# Interface mutations in a minibinder against Ta0182

The target is the UPF0145 protein Ta0182: MSDVIMVNTEYIPGKRIVKVFGTIWGITVRSRGLGGNLVAGLRSLAGGEIKEYTKMLSDARNTAMERLQSAAEQIGANAVINVRFDSSDIGQVMTEIVAYGTAVLVEDVTDNIQRVGLS

The starting design is a 69-residue minibinder: PFGAGGHGSLKEIRDYRRNLKLLFPEFMKELKKKYPGEVPKMSSQEIENKFKQWLKDNGLYSYAEVIDQ

Co-folded model of the target and the binder:
Amino acid sequence: MSDVIMVNTEYIPGKRIVKVFGTIWGITVRSRGLGGNLVAGLRSLAGGEIKEYTKMLSDARNTAMERLQSAAEQIGANAVINVRFDSSDIGQVMTEIVAYGTAVLVEDVTDNIQRVGLS
Amino acid sequence: PFGAGGHGSLKEIRDYRRNLKLLFPEFMKELKKKYPGEVPKMSSQEIENKFKQWLKDNGLYSYAEVIDQ
Repeated sequence: MSDVIMVNTEYIPGKRIVKVFGTIWGITVRSRGLGGNLVAGLRSLAGGEIKEYTKMLSDARNTAMERLQSAAEQIGANAVINVRFDSSDIGQVMTEIVAYGTAVLVEDVTDNIQRVGLS
Repeated sequence: PFGAGGHGSLKEIRDYRRNLKLLFPEFMKELKKKYPGEVPKMSSQEIENKFKQWLKDNGLYSYAEVIDQ
């Protein structure tokens, strides 16, 4: 269980960036999971196959996110900003999914510079 | 288990991804030689499993790590 904050924005409301570690990533590759032989799997998706493919993509995205989070933990980051996803096919057999972002250390904006006038 | 996760530049990520994609055609050439006429009958999962093993057999462990079982 990790407290690493992960956002697709440059900033996290209520936090300030005190250190930038650089780019981190998580990558996973999974087969499309389609039944039958390679020829049948390349031709089309039927209704049940679309549902199975969608589940595969969702699971793969989750795995890539977990790998990104682990990369952040390993270098001591408590947040990842500018999180992006990218995907591609490998030989129409497998799908590659990448999660990447900027690993940072953030702290609460509760400092000596009063929040007067923010209300 | 972990796949490829790491710290580095965007160029390094792009290079890694490109190299992975270039390795697959090389694997497919060898697979077709080993199993003539049989590859079109293989499932995506079977090809993925063989690709992962092929990567390991060729010492390409960092690439094999990204392939989720």

The site centres on the target's strands. Target residues T23, W25, I27 and V29 offer backbone hydrogen bonds, I90, V93, M94, V98 and Y100 provide nonpolar surface, and D86, E96, R30 and R67 supply charge. The binder meets them with a short strand, three helices and their loops.

All structures and outcomes described here are computed, and none has been measured. Each trial mutates the template, meaning the best binder so far, and is compared with it.

## 1. V39T

Binder loop residue V39 only grazes target L38. Following V39T, the complex is predicted to be about equally stable, and the template stands. Threonine keeps the same marginal contact, which probably makes its added polarity unimportant.

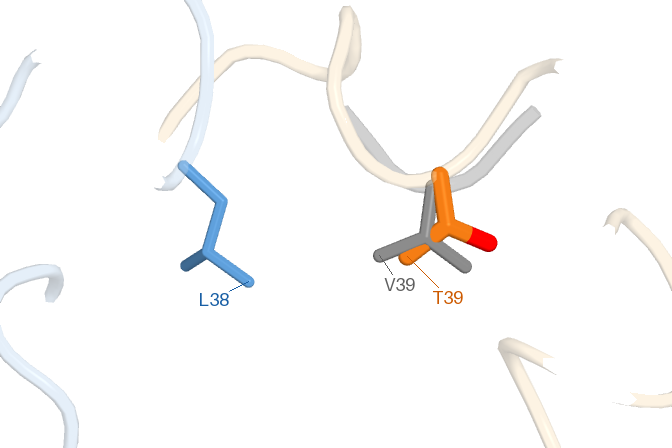
V39T beside target L38, with the old side chain gray, the new one orange and the target blue. The close-ups each come from a single predicted structure, whose polar contacts are dashed; the description keeps to bonds found in a majority of the models.

## 2. G5A and S44N

In the binder's strand, G5 brushes target W25 and G26, while S44 in helix 2 rests on target V93. The pair is expected to strengthen binding and enters the template. A5 now lies against target R67, and N44 keeps the V93 contact. The added methyl may improve packing, although neither mutation is tested alone.

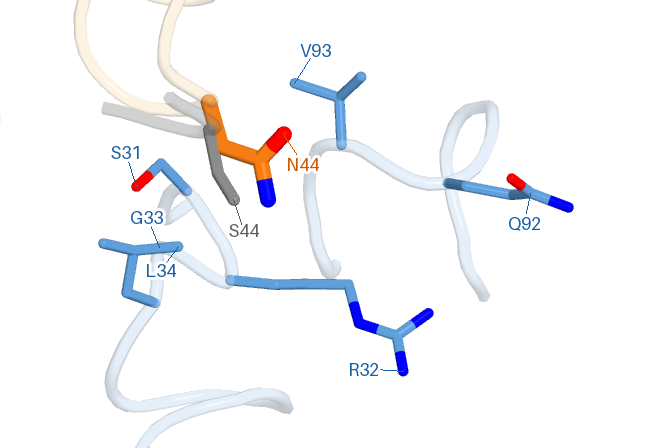
S44N near target S31 to L34, Q92 and V93.

## 3. G8T and K21L

Binder loop residue G8 shares a backbone hydrogen bond with target T23, and K21 in helix 1 bonds to target S88. As a result of these mutations, predicted affinity falls sharply, and both are discarded. The variant cannot be placed reliably on the target. Losing either glycine's flexibility or lysine's polar tip could be responsible.

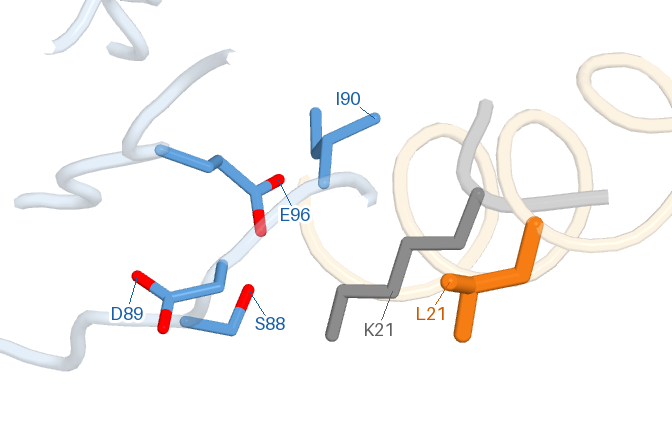
K21L laid onto the template's pose, near target S88, D89, I90 and E96.

## 4. G8E and E65D

Binder G8 pairs with the backbone of target T23, while E65 in helix 3 skims target R67. Placed in the template, the mutations shift predicted binding very unfavorably and are dropped. D65 gains a backbone hydrogen bond to R67, but E8 has no lasting target contact, suggesting that the T23 pairing needs glycine's conformational freedom.

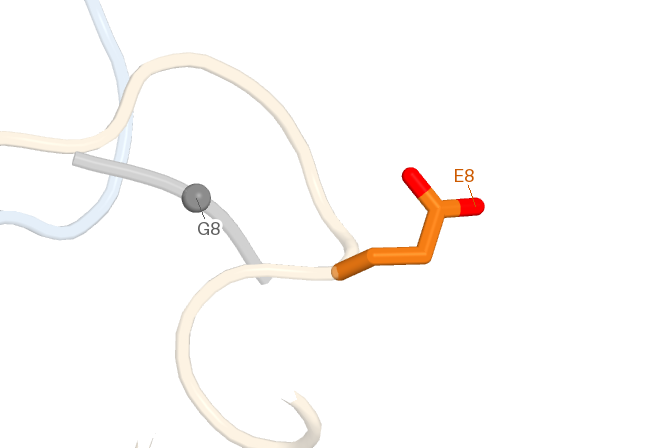
G8E, with the old binder laid onto the new pose.

## 5. A4L and L10F

Binder loop residue A4 pairs with the backbone of target I27 and touches R67; L10 in helix 1 meets target Y100. Following these mutations, the modelled complex is less stable, so the template stands. L4 keeps alanine's contacts and F10 adds packing against target T23, which leaves the decline unexplained.

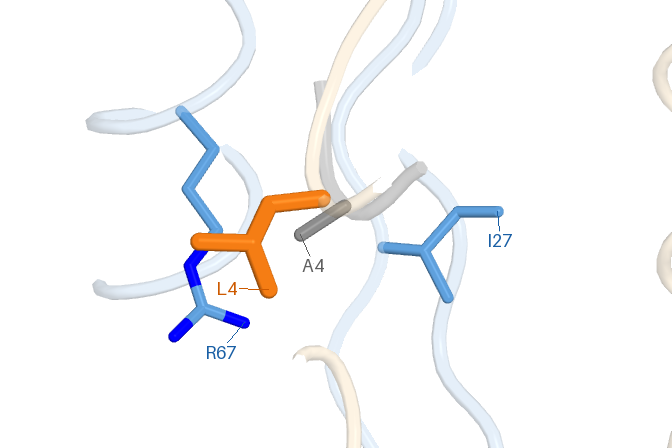
A4L beside target I27 and R67.

## 6. A4W and K21F

Binder A4 contacts target I27 and R67, and binder K21 hydrogen-bonds to target S88. The two aromatic replacements are expected to weaken binding greatly and are not kept. No dependable binding arrangement emerges. Removal of the lysine, shared with trial 3, is a plausible cause, but tryptophan's bulk may also contribute.

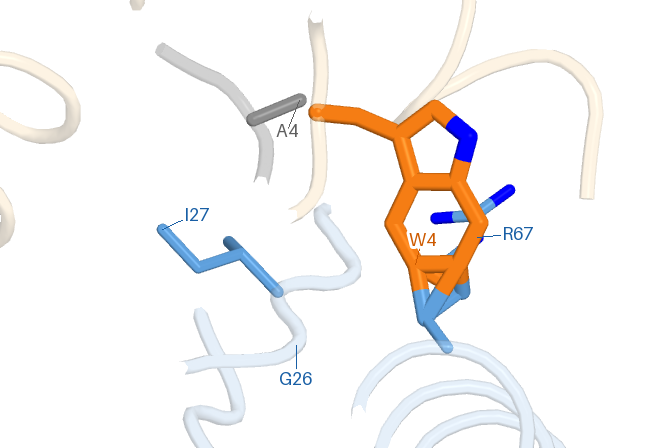
A4W beside target G26, I27 and R67.

## 7. R17D

R17 in binder helix 1 forms salt bridges with target D86 and E96 and lies against V98. As a result of R17D, computed affinity drops steeply, and arginine stays. The variant has no well-defined position on the target. Aspartate probably replaces attraction to the two carboxylates with repulsion, and offers less surface for packing.

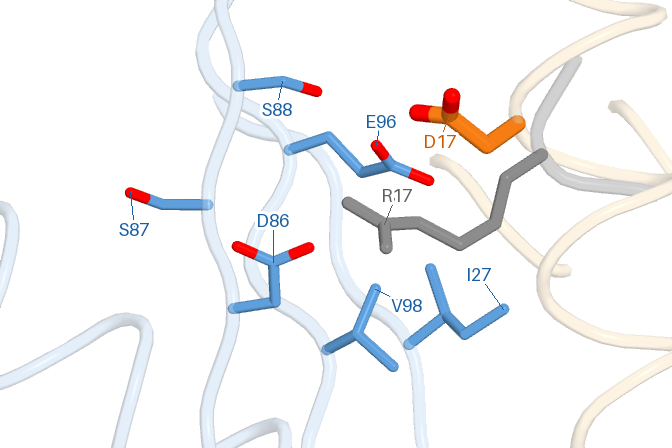
R17D laid onto the template's pose, with target residues including D86, E96 and V98.

## 8. P1S and D68S

Binder P1 has no persistent target contact, whereas loop residue D68 pairs with the backbone of target V29 and forms a salt bridge with R30. These mutations leave predicted binding about where it was and are not adopted. S1 brushes target W25. S68 keeps the backbone bond and hydrogen-bonds to target T28 and R67, perhaps offsetting the lost bridge.

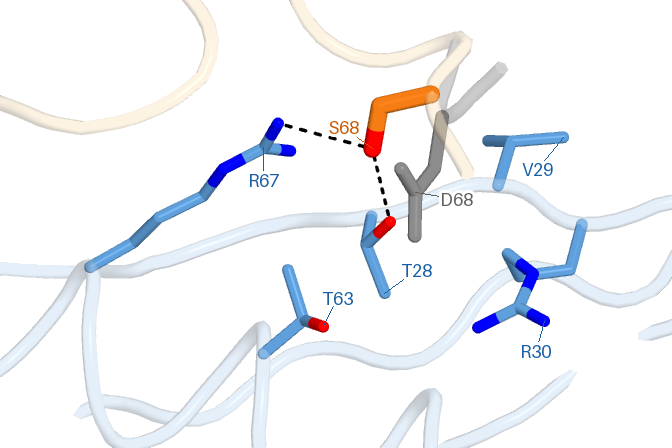
D68S among target T28, V29, R30, T63 and R67.

## 9. I13L

I13 in binder helix 1 rests against target W25. Following I13L, the complex is predicted to be more stable, and this variant becomes the template. L13 reaches target V98 and Y100 as well as W25, and binder L10 gains contact with target T23. The two isomers differ in where they branch, so the gain likely reflects a better fit to this nonpolar patch.

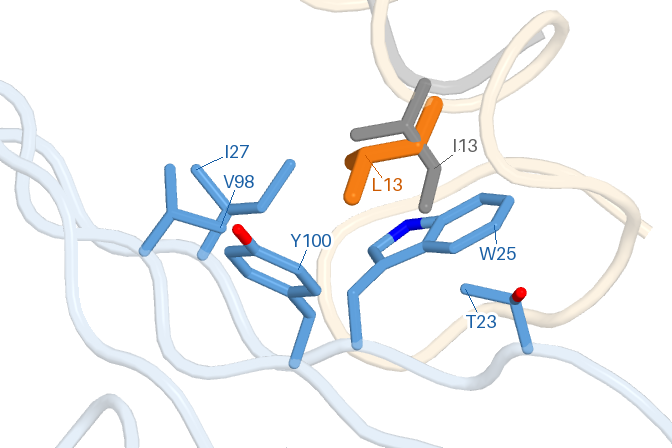
I13L among target T23, W25, I27, V98 and Y100.

## 10. L10Y and V66A

Binder L10 touches target T23 and Y100, while V66 in helix 3 covers target I27 and V29. The pair is expected to leave binding essentially unchanged, and the template stands. Y10 keeps Y100 and makes a backbone hydrogen bond to T23. A66 loses its packing but retains a backbone bond to V29, which may matter more.

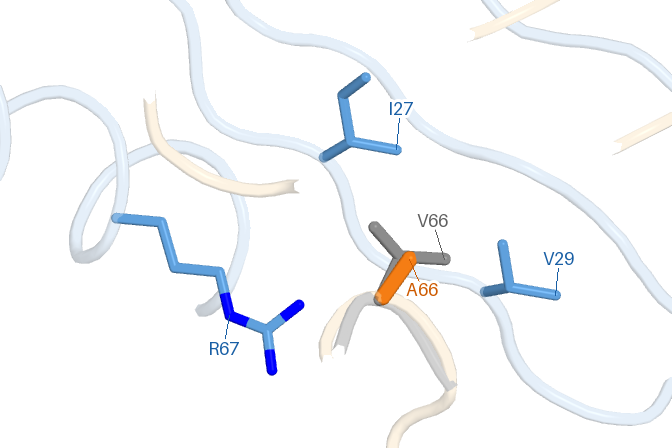
V66A beside target I27, V29 and R67.

## 11. L10F and I47V

Binder L10 lies against target T23 and Y100, and I47 in helix 2 against target V93. With both mutations, predicted affinity holds, and neither is carried forward. F10 behaves much as tyrosine does, and the shorter V47 still reaches V93, so both patches apparently remain adequately covered.

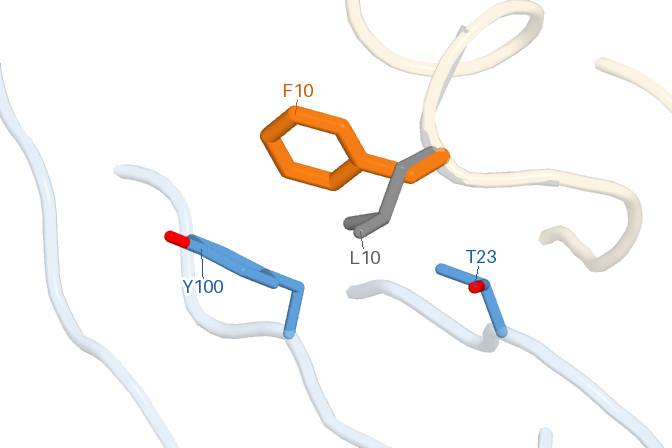
L10F beside target T23 and Y100.

## 12. E30Q and N44D

E30 in binder helix 1 makes no sustained target contact; binder N44 bonds to the backbone of target G33 and touches V93. Placed in the template, the pair leaves modelled binding much as it was and is set aside. Q30 stays off the interface. D44 keeps V93 but loses the G33 bond, which therefore seems dispensable.

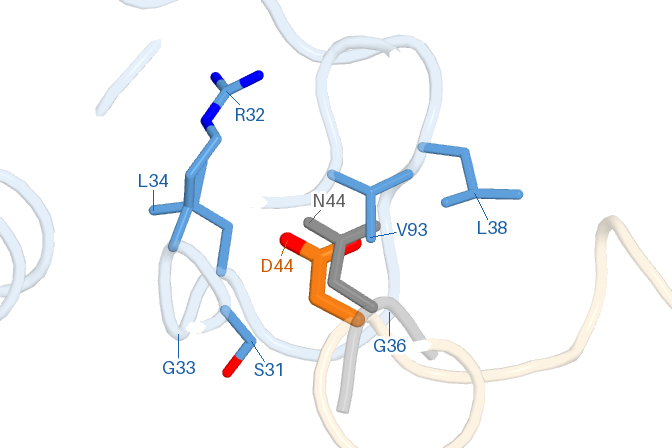
N44D near target residues including G33 and V93.

## 13. A4I and E48R

Binder A4 contacts target I27 and R67. E48 in helix 2 meets target R30, S31 and M94, hydrogen-bonding to the S31 backbone. Following these mutations, the computed complex is about equally stable, and the template is retained. I4 preserves alanine's contacts, while R48 keeps only the packing with S31 and M94. New bonds from binder D68 to target T28 and R67 may compensate.

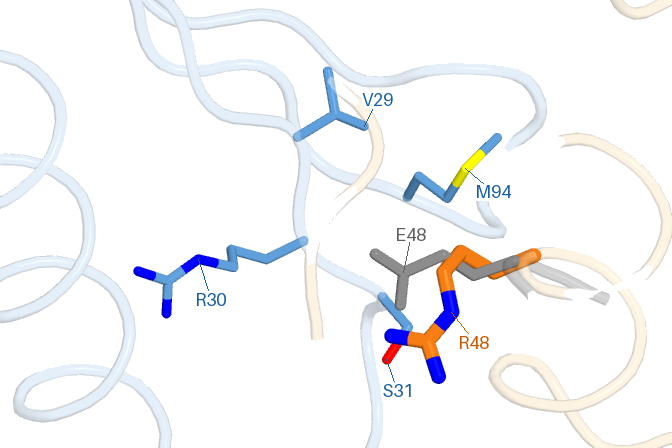
E48R among target V29, R30, S31 and M94.

## 14. G8H and V66K

Binder G8 pairs with target T23, and binder V66 covers target I27 and V29. These mutations are expected to weaken binding severely and are rejected. H8 touches target I24 and W25 instead, K66 loses its packing with V29, and binder A4 loses its backbone bond to I27. As in trial 4, replacing glycine plausibly disturbs the strand pairing, although it is never replaced alone.

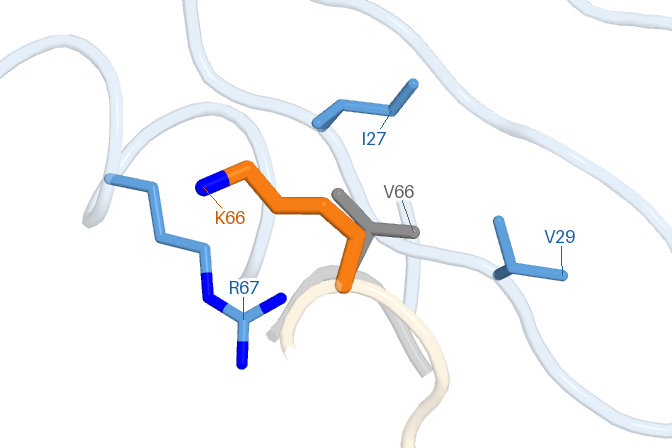
V66K beside target I27, V29 and R67.

## 15. A5S and L10F

Binder A5 touches target R67, and binder L10 touches target T23 and Y100. Predicted affinity holds after the two mutations, so the template stands. S5 bonds to the R67 backbone and meets target A71, while F10 repeats its contacts from trial 11. Serine seems small enough to substitute for alanine against the target's helix.

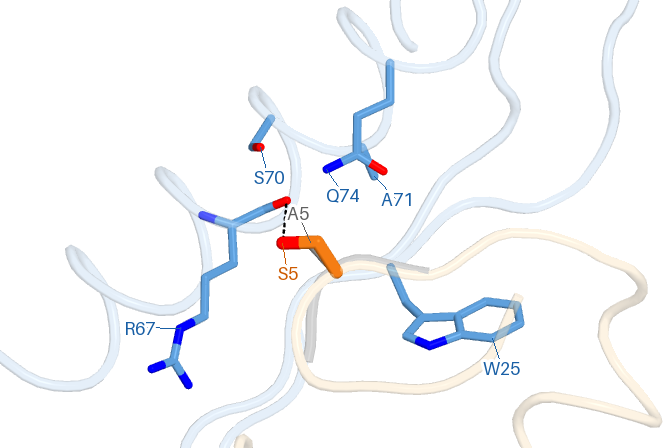
A5S among target W25, R67, S70, A71 and Q74.

## 16. D68W

Binder D68 has a backbone bond to target V29 and a salt bridge to R30. D68W, placed in the template, leaves predicted binding about where it was and is not retained. Tryptophan keeps the backbone bond and lies against target R30 and T63, suggesting that charge is optional here.

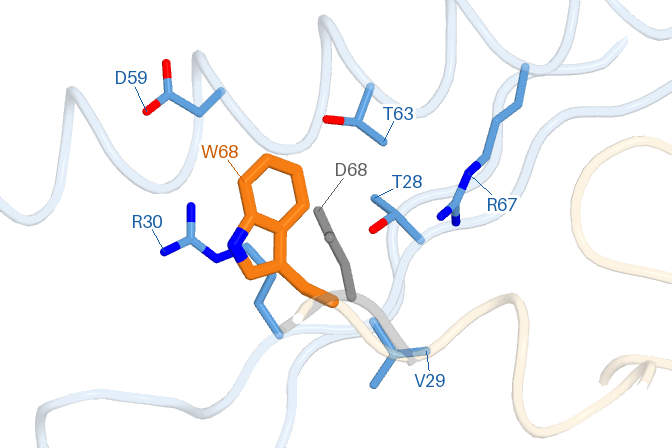
D68W near target residues including V29, R30 and T63.

## 17. N44S and E48F

Binder N44 contacts target G33 and V93, and binder E48 contacts target R30, S31 and M94. Following these mutations, modelled stability is about the same, and the template stays. S44 makes only glancing contacts, whereas F48 extends its packing to target V29. The added nonpolar contact may balance the lost hydrogen bonds.

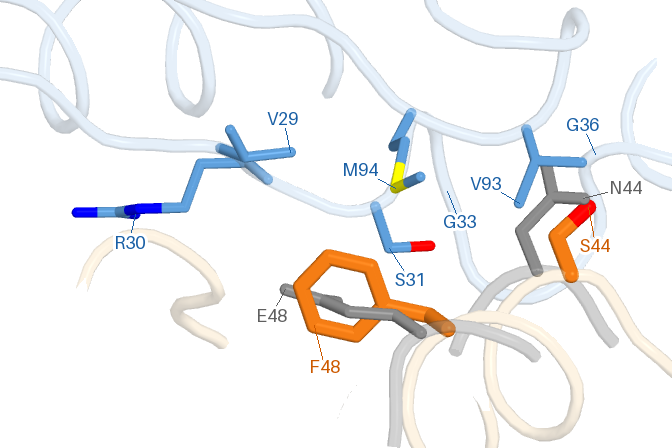
E48F and N44S near target V29 to S31, G33, G36, V93 and M94.

## 18. G3T and Y16F

Binder loop residue G3 makes a backbone hydrogen bond to target W25, and Y16 in helix 1 rests on target I27. The pair is expected to strengthen binding and enters the template. Both contacts persist, while binder D68 moves its salt bridge from target R30 to R67 and bonds to T28. Threonine may stiffen the loop, or phenylalanine may better suit I27, but the contacts do not settle the cause.

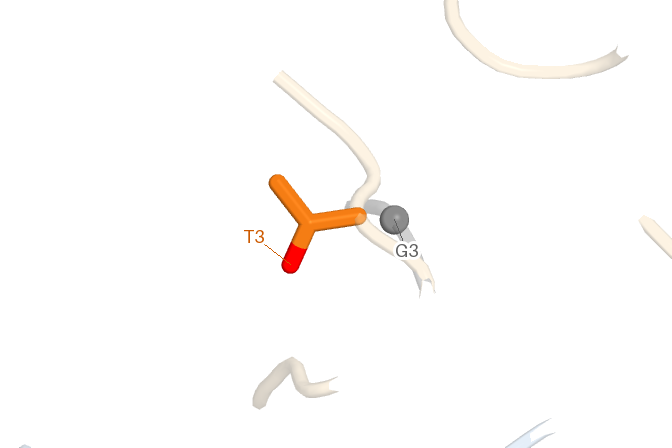
G3T in the binder.

## The best design and what the target favors

The best design carries G3T, G5A, I13L, Y16F and S44N, and is predicted to bind far better than the start: PFTAAGHGSLKELRDFRRNLKLLFPEFMKELKKKYPGEVPKMSNQEIENKFKQWLKDNGLYSYAEVIDQ

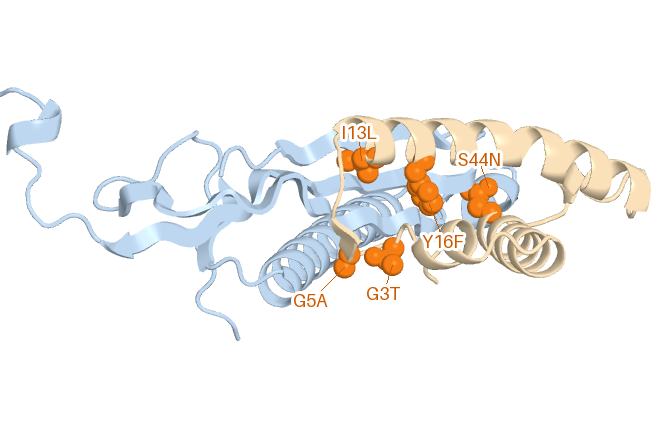
The final complex, with the target pale blue, the binder pale orange and the mutated side chains as orange spheres.

The predictions favor a binder whose residues 4, 6 and 8 pair through the backbone with target I27, W25 and T23, and whose residues 66 and 68 pair with target V29. They favor a small side chain at binder position 5 and leucine at 13, against target W25, V98 and Y100. Binder T3 and F16 are supported only as a pair. The nonpolar binder residues L20, F24 and F51 cover the patch around target I90 and M94, though they are never varied.

Binder positions 10, 44, 48 and 68 accept varied side chains in at least some combinations. The predictions argue against replacing binder G8 or K21, with the caveat that each is changed only alongside another mutation. Most directly, they favor keeping arginine at binder position 17, opposite target D86 and E96, and avoiding a negative charge there.